Antibody variants against human cytochrome b-c1 complex subunit 7

The surface covered by this antibody fragment lay on human cytochrome b-c1 complex subunit 7. It ran along a helix bearing both greasy and polar side chains, continued into the loop beyond, and spread across neighbouring helices and loops.

The target sequence: AGKQAVSASGKWLDGIRKWYYNAAGFNKLGLMRDDTIYEDEDVKEAIRRLPENLYNDRMFRIKRALDLNLKHQILPKEQWTKYEEENFYLEPYLKEVIRERKEREEWAKK

The starting antibody: VH: EVQLVQSGAEVKKPGASVKVSCKASGYTGTFQILHWVRQAPGQGLEWIGGIVMNNESTKYRQKFQGRVTMTADTSTSTVYMELSSLRSEDTAVYYCARDDFRFIGGFIKVDLSVWGQGTLVTVSS VL: DVQVTQSPSSLSASVGDRVTITCRSSQSLSSENGVNYLSWYLHKPGKAPQLLIYETSNRFSGVPDRFSGSGSGTDFTLTISSLQPEDFATYYCMQGPNGQRTFGQGTKVEIK

Backbone model:
């Protein structure tokens, strides 16, 4: 259970991050933070490596968000992405893609 | 650094259809929204509609509902606008434009930020 | 259907003048999320329109700070604090409160 024991300053800081997250606006379109990352070549490769279920979920969220944005609408509040549900699903894949690219670049110099 | 390049000028007769293309290059992301706007001679700008490129979800101005169809080809990053049952008042320069948005510090919609060069469509007998 | 009216339809001004253009809609432009989807465009003959201001008051990248936008509800304003020779053009607001984008009829700014 990762222990929910967080210092008083940690709880205060987490509260500020949660408030800021909710002010950002992408959650009102049902997006996760990792859906919003600029798609350079590393990010495109990371997306390609996603397990099918994560890829399909991402595609659904982005499709829904774009449709809402075209129509200048948002989701009902109960459907907004919640800070507590954020899992940063792309990070492990992106970190691995970047590590592999840098290794290839170093080998090419040898 | 997105660029929008449109197809060339068209001359059509009343009653015909026209299909104008708009190709996006540079950064496009996984999903893009493009809009079509026209300007008839001596008139102001007029929004026609928009399309989500990846799934072809559309919103049309009510005036054009039933005469306009927008489609997309994601493999070529190209959007098409077809206007049917042309009349002389459809003579105009037709622009495509990208509906841009950002996720920096917050969700901020940046409206029609990048425009194509325009396509002259002339409807005459 | 939202009616969008710009005022004035045209104006004559000299370099250095302060210019104010208004955009009025028949309905409030605020969305559920409190965002006013109002933008301002500059258009010169033979060129594509150029975005100046988005979401009422935010200058687009590269737009000089002499351009400013303000407003809420049904009334919005574009101000050019000191008109420059390159600013003689037609200006349009665009509104989209229910996803239907509507341009104002335009305001032509001419050299006096």
């Amino acid at each position: 259970a990762g222990k929910q024991a967080v210092s008083a300053s940690g709880k205060w800081l987490d509260g500020i991050r949660k408030w800021y997250y909710n002010a950002a606006g992408f959650n009102k379109l049902g997006l996760m933070r990792d859906d919003t990352i600029y798609e350079d070549e590393d990010v495109k490769e990371a997306i390609r490596r996603l397990p099918e279920n994560l890829y399909n979920d991402r595609m659904f969220r982005i499709k829904r968000a774009l449709d809402l944005n075209l129509k200048h609408q948002i989701l009902p509040k109960e459907q907004w992405t919640k800070y507590e549900e954020e899992n940063f699903y792309l990070e492990p894949y992106l970190k691995e893609v970047i590590r592999e690219r840098k290794e290839r670049e170093e080998w090419a110099k040898k | 650094e997105v660029q929008l390049v449109q197809s060339g000028a068209e001359v059509k007769k009343p009653g015909a259809s026209v299909k104008v293309s708009c190709k996006a290059s540079g950064y496009t992301g996984t999903f893009q929204i493009l809009h079509w706007v026209r300007q008839a001679p001596g008139q102001g700008l007029e929004w026609i509609g928009g399309i989500v490129m990846n799934n072809e979800s559309t919103k049309y101005r009510q005036k054009f509902q039933g005469r306009v169809t927008m489609t997309a080809d994601t493999s070529t990053s190209t959007v098409y606008m077809e206007l049917s049952s042309l009349r002389s008042e459809d003579t105009a320069v037709y622009y495509c434009a990208r509906d841009d948005f950002r996720f920096i510090g917050g969700f901020i919609k940046v409206d029609l930020s990048v425009w194509g060069q325009g396509t002259l469509v002339t409807v005459s007998s | 259907d939202v009616q969008v009216t710009q005022s004035p339809s045209s104006l004559s001004a000299s370099v250095g003048d302060r210019v104010t253009i208004t955009c009025r809609s028949s309905q409030s432009l605020s969305s559920e999320n409190g965002v006013n989807y109002l933008s301002w465009y500059l258009h010169k003959p033979g060129k594509a329109p150029q975005l100046l201001i988005y979401e009422t008051s935010n200058r687009f990248s590269g737009v000089p700070d002499r351009f400013s936008g303000s407003g809420s509800g049904t009334d919005f304003t574009l101000t050019i604090s000191s008109l420059q020779p390159e600013d003689f053009a037609t200006y349009y607001c665009m509104q989209g409160p229910n996803g239907q984008r509507t341009f104002g009829q335009g305001t032509k700014v001419e050299i006096k």

Residues were numbered sequentially along each chain, not by an antibody convention. All structures and binding effects were computed, and only experiments could confirm them. Each candidate was built on the best design so far, the reference, and compared with it.

The first swap, heavy-chain Asn55 to Asp, was expected to leave affinity intact. The asparagine had only grazed target Lys63, and the aspartate settled against it. Pairing opposite charges brought no evident advantage, and the starting design remained the reference.

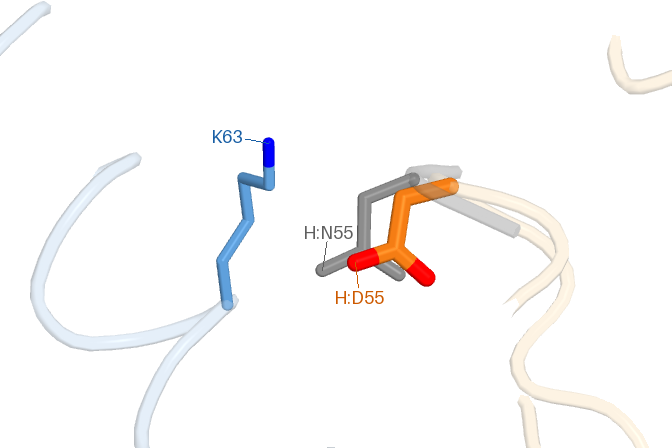
Heavy-chain Asn55 to Asp beside target Lys63, with the old side chain gray, the new one orange and the target's residues blue. Dashes in these pictures mark polar contacts in a single prediction; the text follows the consensus of the predictions, so the two can differ.

Heavy-chain Phe103 to Pro was predicted to be a wash. The phenylalanine had rested on target Phe26 and Thr36; proline kept only Thr36, adding a backbone hydrogen bond to it. With other contacts shifting too, gains and losses may have cancelled, and the swap was dropped.

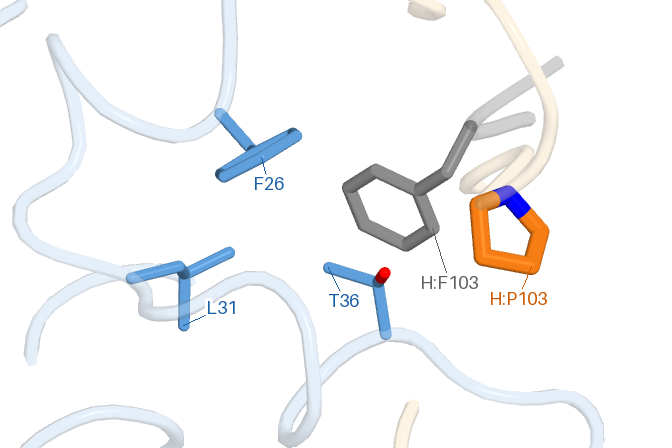
Heavy-chain Phe103 to Pro, with target Phe26, Leu31 and Thr36.

The modelled complex suggested that two heavy-chain swaps together, Asn55 to Asp and Phe101 to Met, did not change binding. The aspartate again met target Lys63, while position 101 traded contact with target Leu66 for Asn69. The aromatic ring seemed dispensable there, but the reference stayed the same.

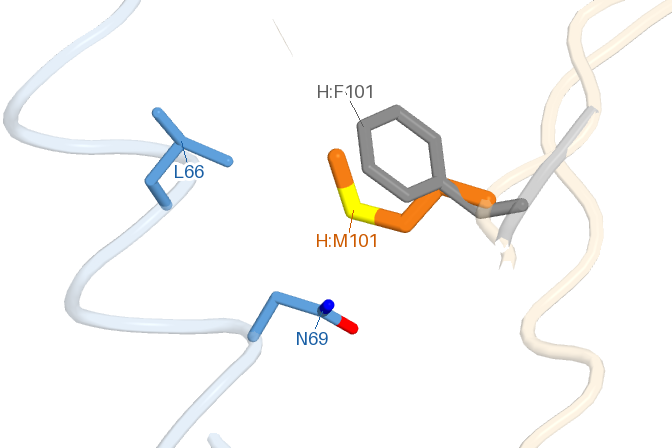
Heavy-chain Phe101 to Met, with target Leu66 and Asn69.

Heavy-chain Asn54 to Ile, combined with heavy-chain Phe101 to Met, left the predicted hold on the target far tighter. Asn54 had lacked a steady partner, whereas isoleucine lay against target Lys63 and Leu66. Methionine again moved to target Asn69, and heavy-chain Asn55 gained a hydrogen bond to target Asp67. A branched hydrocarbon suits both leucine and the carbon stem of lysine, so isoleucine was a plausible source of the gain, although it was never tested alone. Both swaps entered the reference.

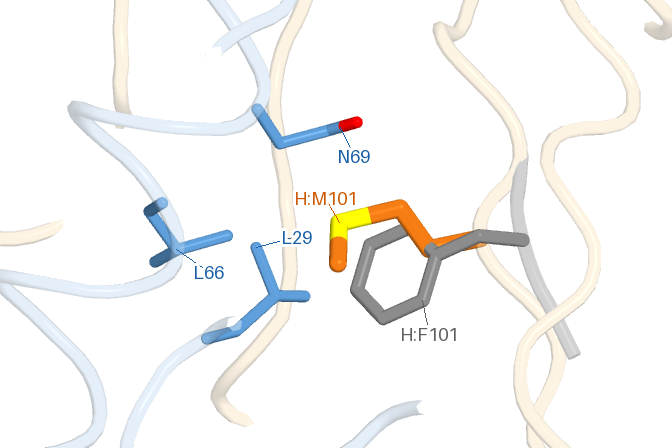
Heavy-chain Phe101 to Met, with target Leu29, Leu66 and Asn69.

Heavy-chain Gly106 to Pro neither helped nor hurt computed binding. Glycine had brushed target Tyr20 and Ala24, and proline brushed only Ala24. Elsewhere, heavy-chain Asp99 gained a hydrogen bond to target Asn69, while heavy-chain Asn55 lost its bond to Asp67. The loop apparently tolerated a stiffer residue, but this candidate was not adopted.

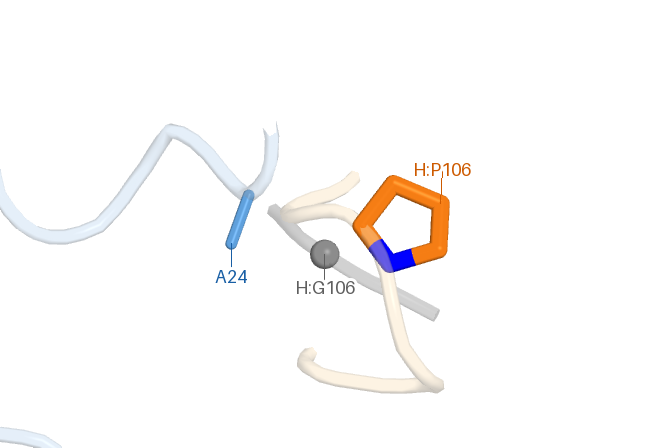
Heavy-chain Gly106 to Pro, with target Ala24.

The heavy-chain Thr30 to Lys variant was expected to bind less tightly than the reference. Threonine had hydrogen-bonded to target Glu39 through both backbone and side chain, while nestling against Met59 and Ile62. Lysine managed only a glancing touch on target Tyr55. A positive charge near a glutamate might have looked attractive, but this spot seemed to need the short reach of threonine, which was retained.

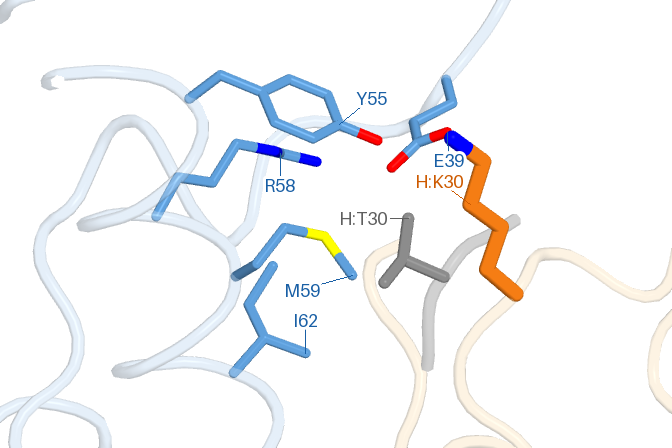
Heavy-chain Thr30 to Lys, with target Glu39, Tyr55, Met59 and Ile62.

Heavy-chain Asn55 to Asp, now made on the reference carrying Ile54 and Met101, was expected to lower affinity. Here the asparagine had leaned on target Lys63 and hydrogen-bonded to Asp67. Aspartate lost that bond and scarcely reached the lysine, and nearby heavy-chain contacts with target Asp67 and Leu70 disappeared. Perhaps the loop now sat where the two acids repelled each other, which would explain why a previously harmless swap became costly. Asparagine stayed.

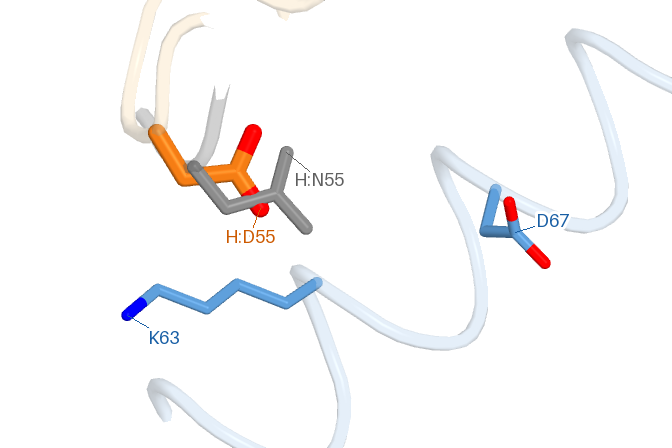
Heavy-chain Asn55 to Asp, with target Lys63 and Asp67.

For light-chain Gly34 to Ser, the prediction was a slight improvement. Glycine had made no lasting contact, and serine merely skimmed target His72 and Gln73. Its light-chain neighbours, however, gained backbone-to-backbone hydrogen bonds, Asn33 with target Ile74 and Val35 with target His72. Being less flexible than glycine, serine may have steadied the loop in a shape suited to that pairing. It was carried forward.

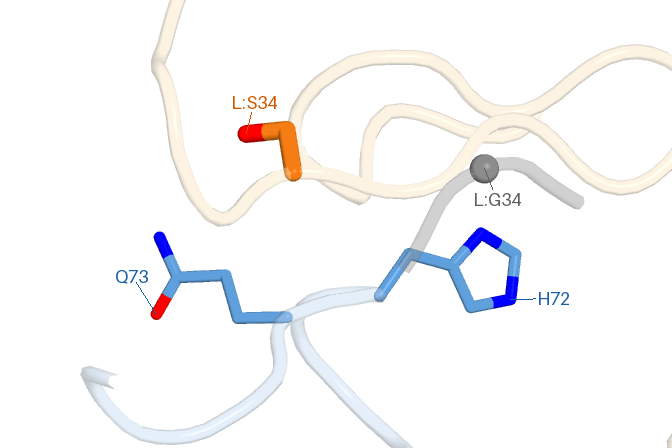
Light-chain Gly34 to Ser near target His72 and Gln73, with the old binder laid onto the new pose.

Modelling suggested that heavy-chain Phe31 to His loosened binding. The phenyl ring had sat among target Leu31, Asp35, Ile62 and Leu66. Histidine kept only Ile62 and formed a hydrogen bond to target Glu39, while heavy-chain Thr30 lost its own bonds to that glutamate. A smaller, polar ring was probably a poor match for this largely greasy patch, and the swap was discarded.

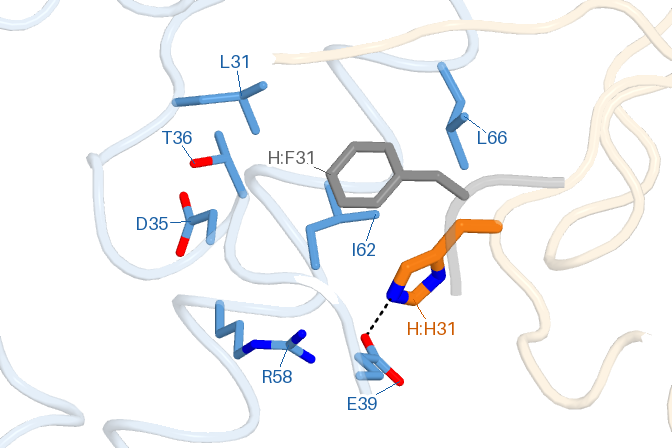
Heavy-chain Phe31 to His, with target Leu31, Asp35, Glu39, Ile62 and Leu66.

Heavy-chain Val52 to Lys, together with light-chain Arg101 to Asn, left the predicted hold far looser. Valine had covered target Leu66 and Leu70. Arginine had lain against target Leu70 and His72, hydrogen-bonding to His72 and to the backbone of Asn69 and Leu70. The candidate could not be placed reliably on the target, so its new contacts were unknown. Either a charge against the leucines or the loss of arginine's reach could have been responsible, and neither swap was kept.

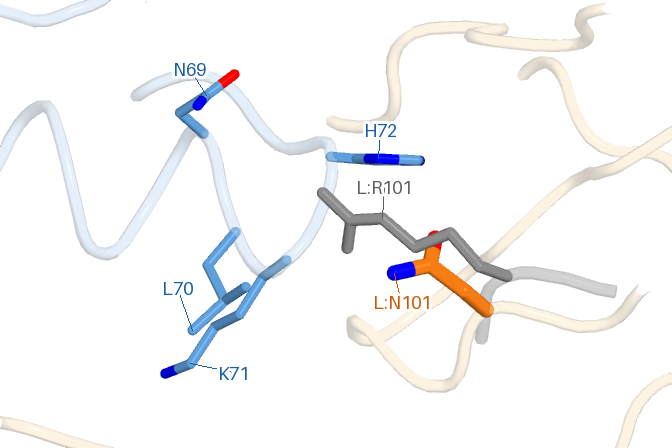
Light-chain Arg101 to Asn, with target Asn69, Leu70, Lys71 and His72.

Binding was next computed for heavy-chain Gly50 to Met, which hurt it badly. Glycine had hardly touched target Leu70, and methionine pressed against it. Meanwhile, heavy-chain Thr30 lost its backbone bond to target Glu39, Phe31 lost target Asp35, and Ile33 lost target Asn69. The added bulk may have pushed the helix out of its seat, buying a local contact at the expense of the wider fit. Glycine remained.

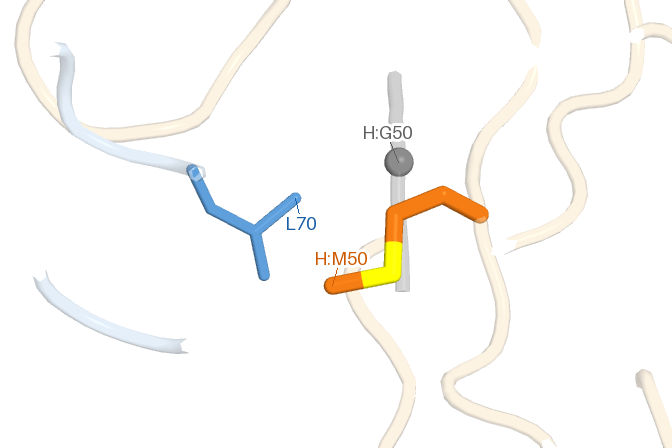
Heavy-chain Gly50 to Met, with target Leu70.

The candidate combining heavy-chain Met101 to Asn with light-chain Ser34 to Lys was expected to bind far less tightly. Methionine had rested on target Asn69, and serine had lightly touched His72 and Gln73. No trustworthy arrangement of the new complex emerged, so contacts could neither explain the drop nor assign it to one swap. The reference stood.

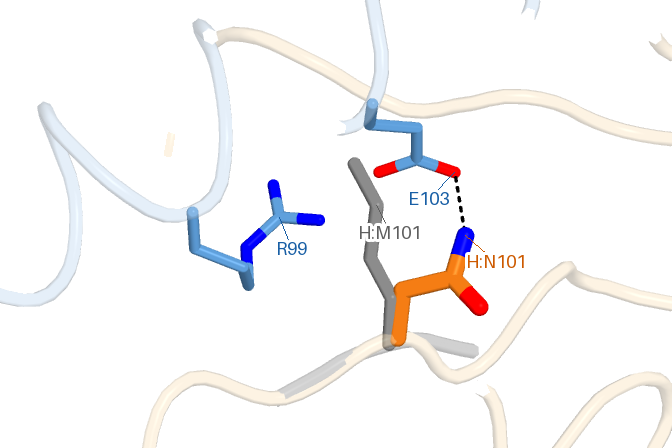
Heavy-chain Met101 to Asn, with target Arg99 and Glu103 and the old binder laid onto the new pose.

Light-chain Arg101 to Tyr was expected to lower affinity sharply. Tyrosine preserved the packing and hydrogen bond with target His72, but gave up the packing on Leu70 and the bonds to the backbone of Asn69 and Leu70. Heavy-chain Asn55 and Phe107 lost hydrogen bonds too. Arginine can donate to several backbone carbonyls near the end of a helix, which a single hydroxyl probably could not match. Arginine was retained.

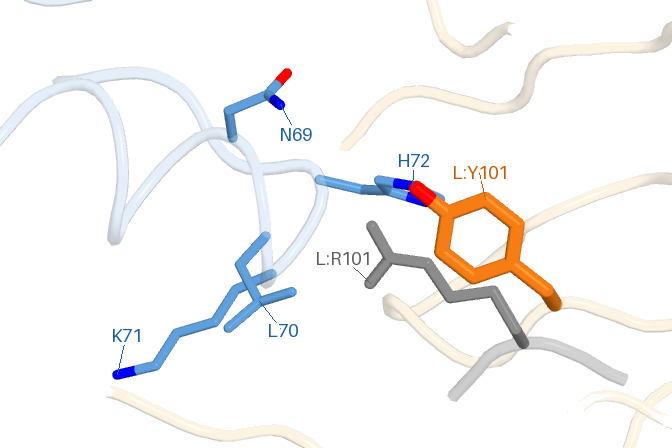
Light-chain Arg101 to Tyr, with target Asn69, Leu70, Lys71 and His72.

Heavy-chain Gly106 to Pro, tried again with light-chain Ser34 in place, was predicted to be a slight improvement. Glycine had grazed target Ala24, and proline grazed both Tyr20 and Ala24. Loop stiffening might have contributed, but the same swap had been neutral earlier, and these faint contacts did not explain the difference. The proline was kept.

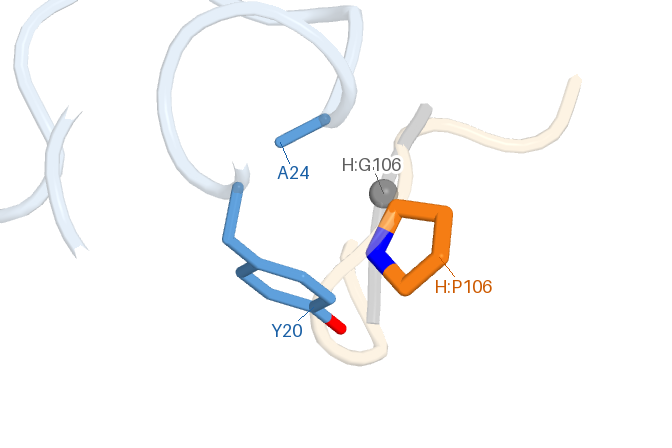
Heavy-chain Gly106 to Pro, with target Tyr20 and Ala24.

That candidate was the best overall, with a confidently modelled interface and far better predicted binding than the start. It carried heavy-chain Asn54 to Ile, Phe101 to Met and Gly106 to Pro, plus light-chain Gly34 to Ser.

The final antibody: VH: EVQLVQSGAEVKKPGASVKVSCKASGYTGTFQILHWVRQAPGQGLEWIGGIVMINESTKYRQKFQGRVTMTADTSTSTVYMELSSLRSEDTAVYYCARDDMRFIGPFIKVDLSVWGQGTLVTVSS VL: DVQVTQSPSSLSASVGDRVTITCRSSQSLSSENSVNYLSWYLHKPGKAPQLLIYETSNRFSGVPDRFSGSGSGTDFTLTISSLQPEDFATYYCMQGPNGQRTFGQGTKVEIK

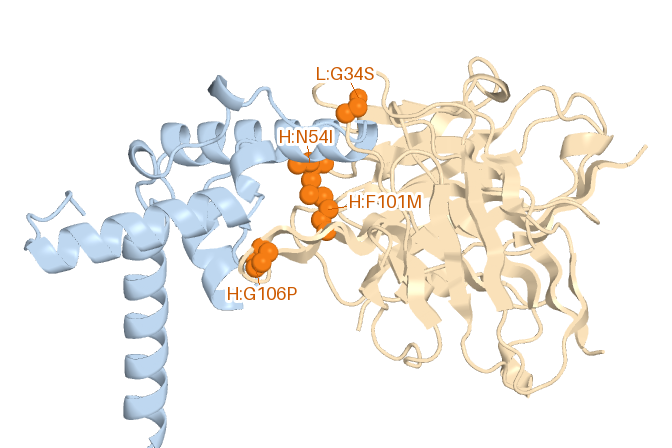
The whole final complex, with the target pale blue, the binder pale orange and side chains that differ from the start as orange spheres.

So what did this target want from a binder? The predictions favored hydrophobic cover for the helix bearing target Ile62, Leu66 and Leu70, supplied on the heavy chain by aromatic Phe31 and branched Ile33, Val52 and Ile54. The largest gain came when Ile54 arrived with Met101. Around that core, they favored precise hydrogen bonding: a short hydroxyl side chain at heavy-chain 30 for target Glu39, a neutral amide at heavy-chain 55 near target Asp67, and arginine at light-chain 101 for the helix end and target His72. Serine at light-chain 34 and proline at heavy-chain 106 offered small refinements, the proline only in the later design.

The predictions argued against lysine at heavy-chain 30, a polar ring at 31, bulk at 50 and, once Ile54 and Met101 were present, an acid at 55. They also strongly disfavored tyrosine in place of the light-chain arginine. A new contact was of little predicted value when it came at the cost of the surrounding fit.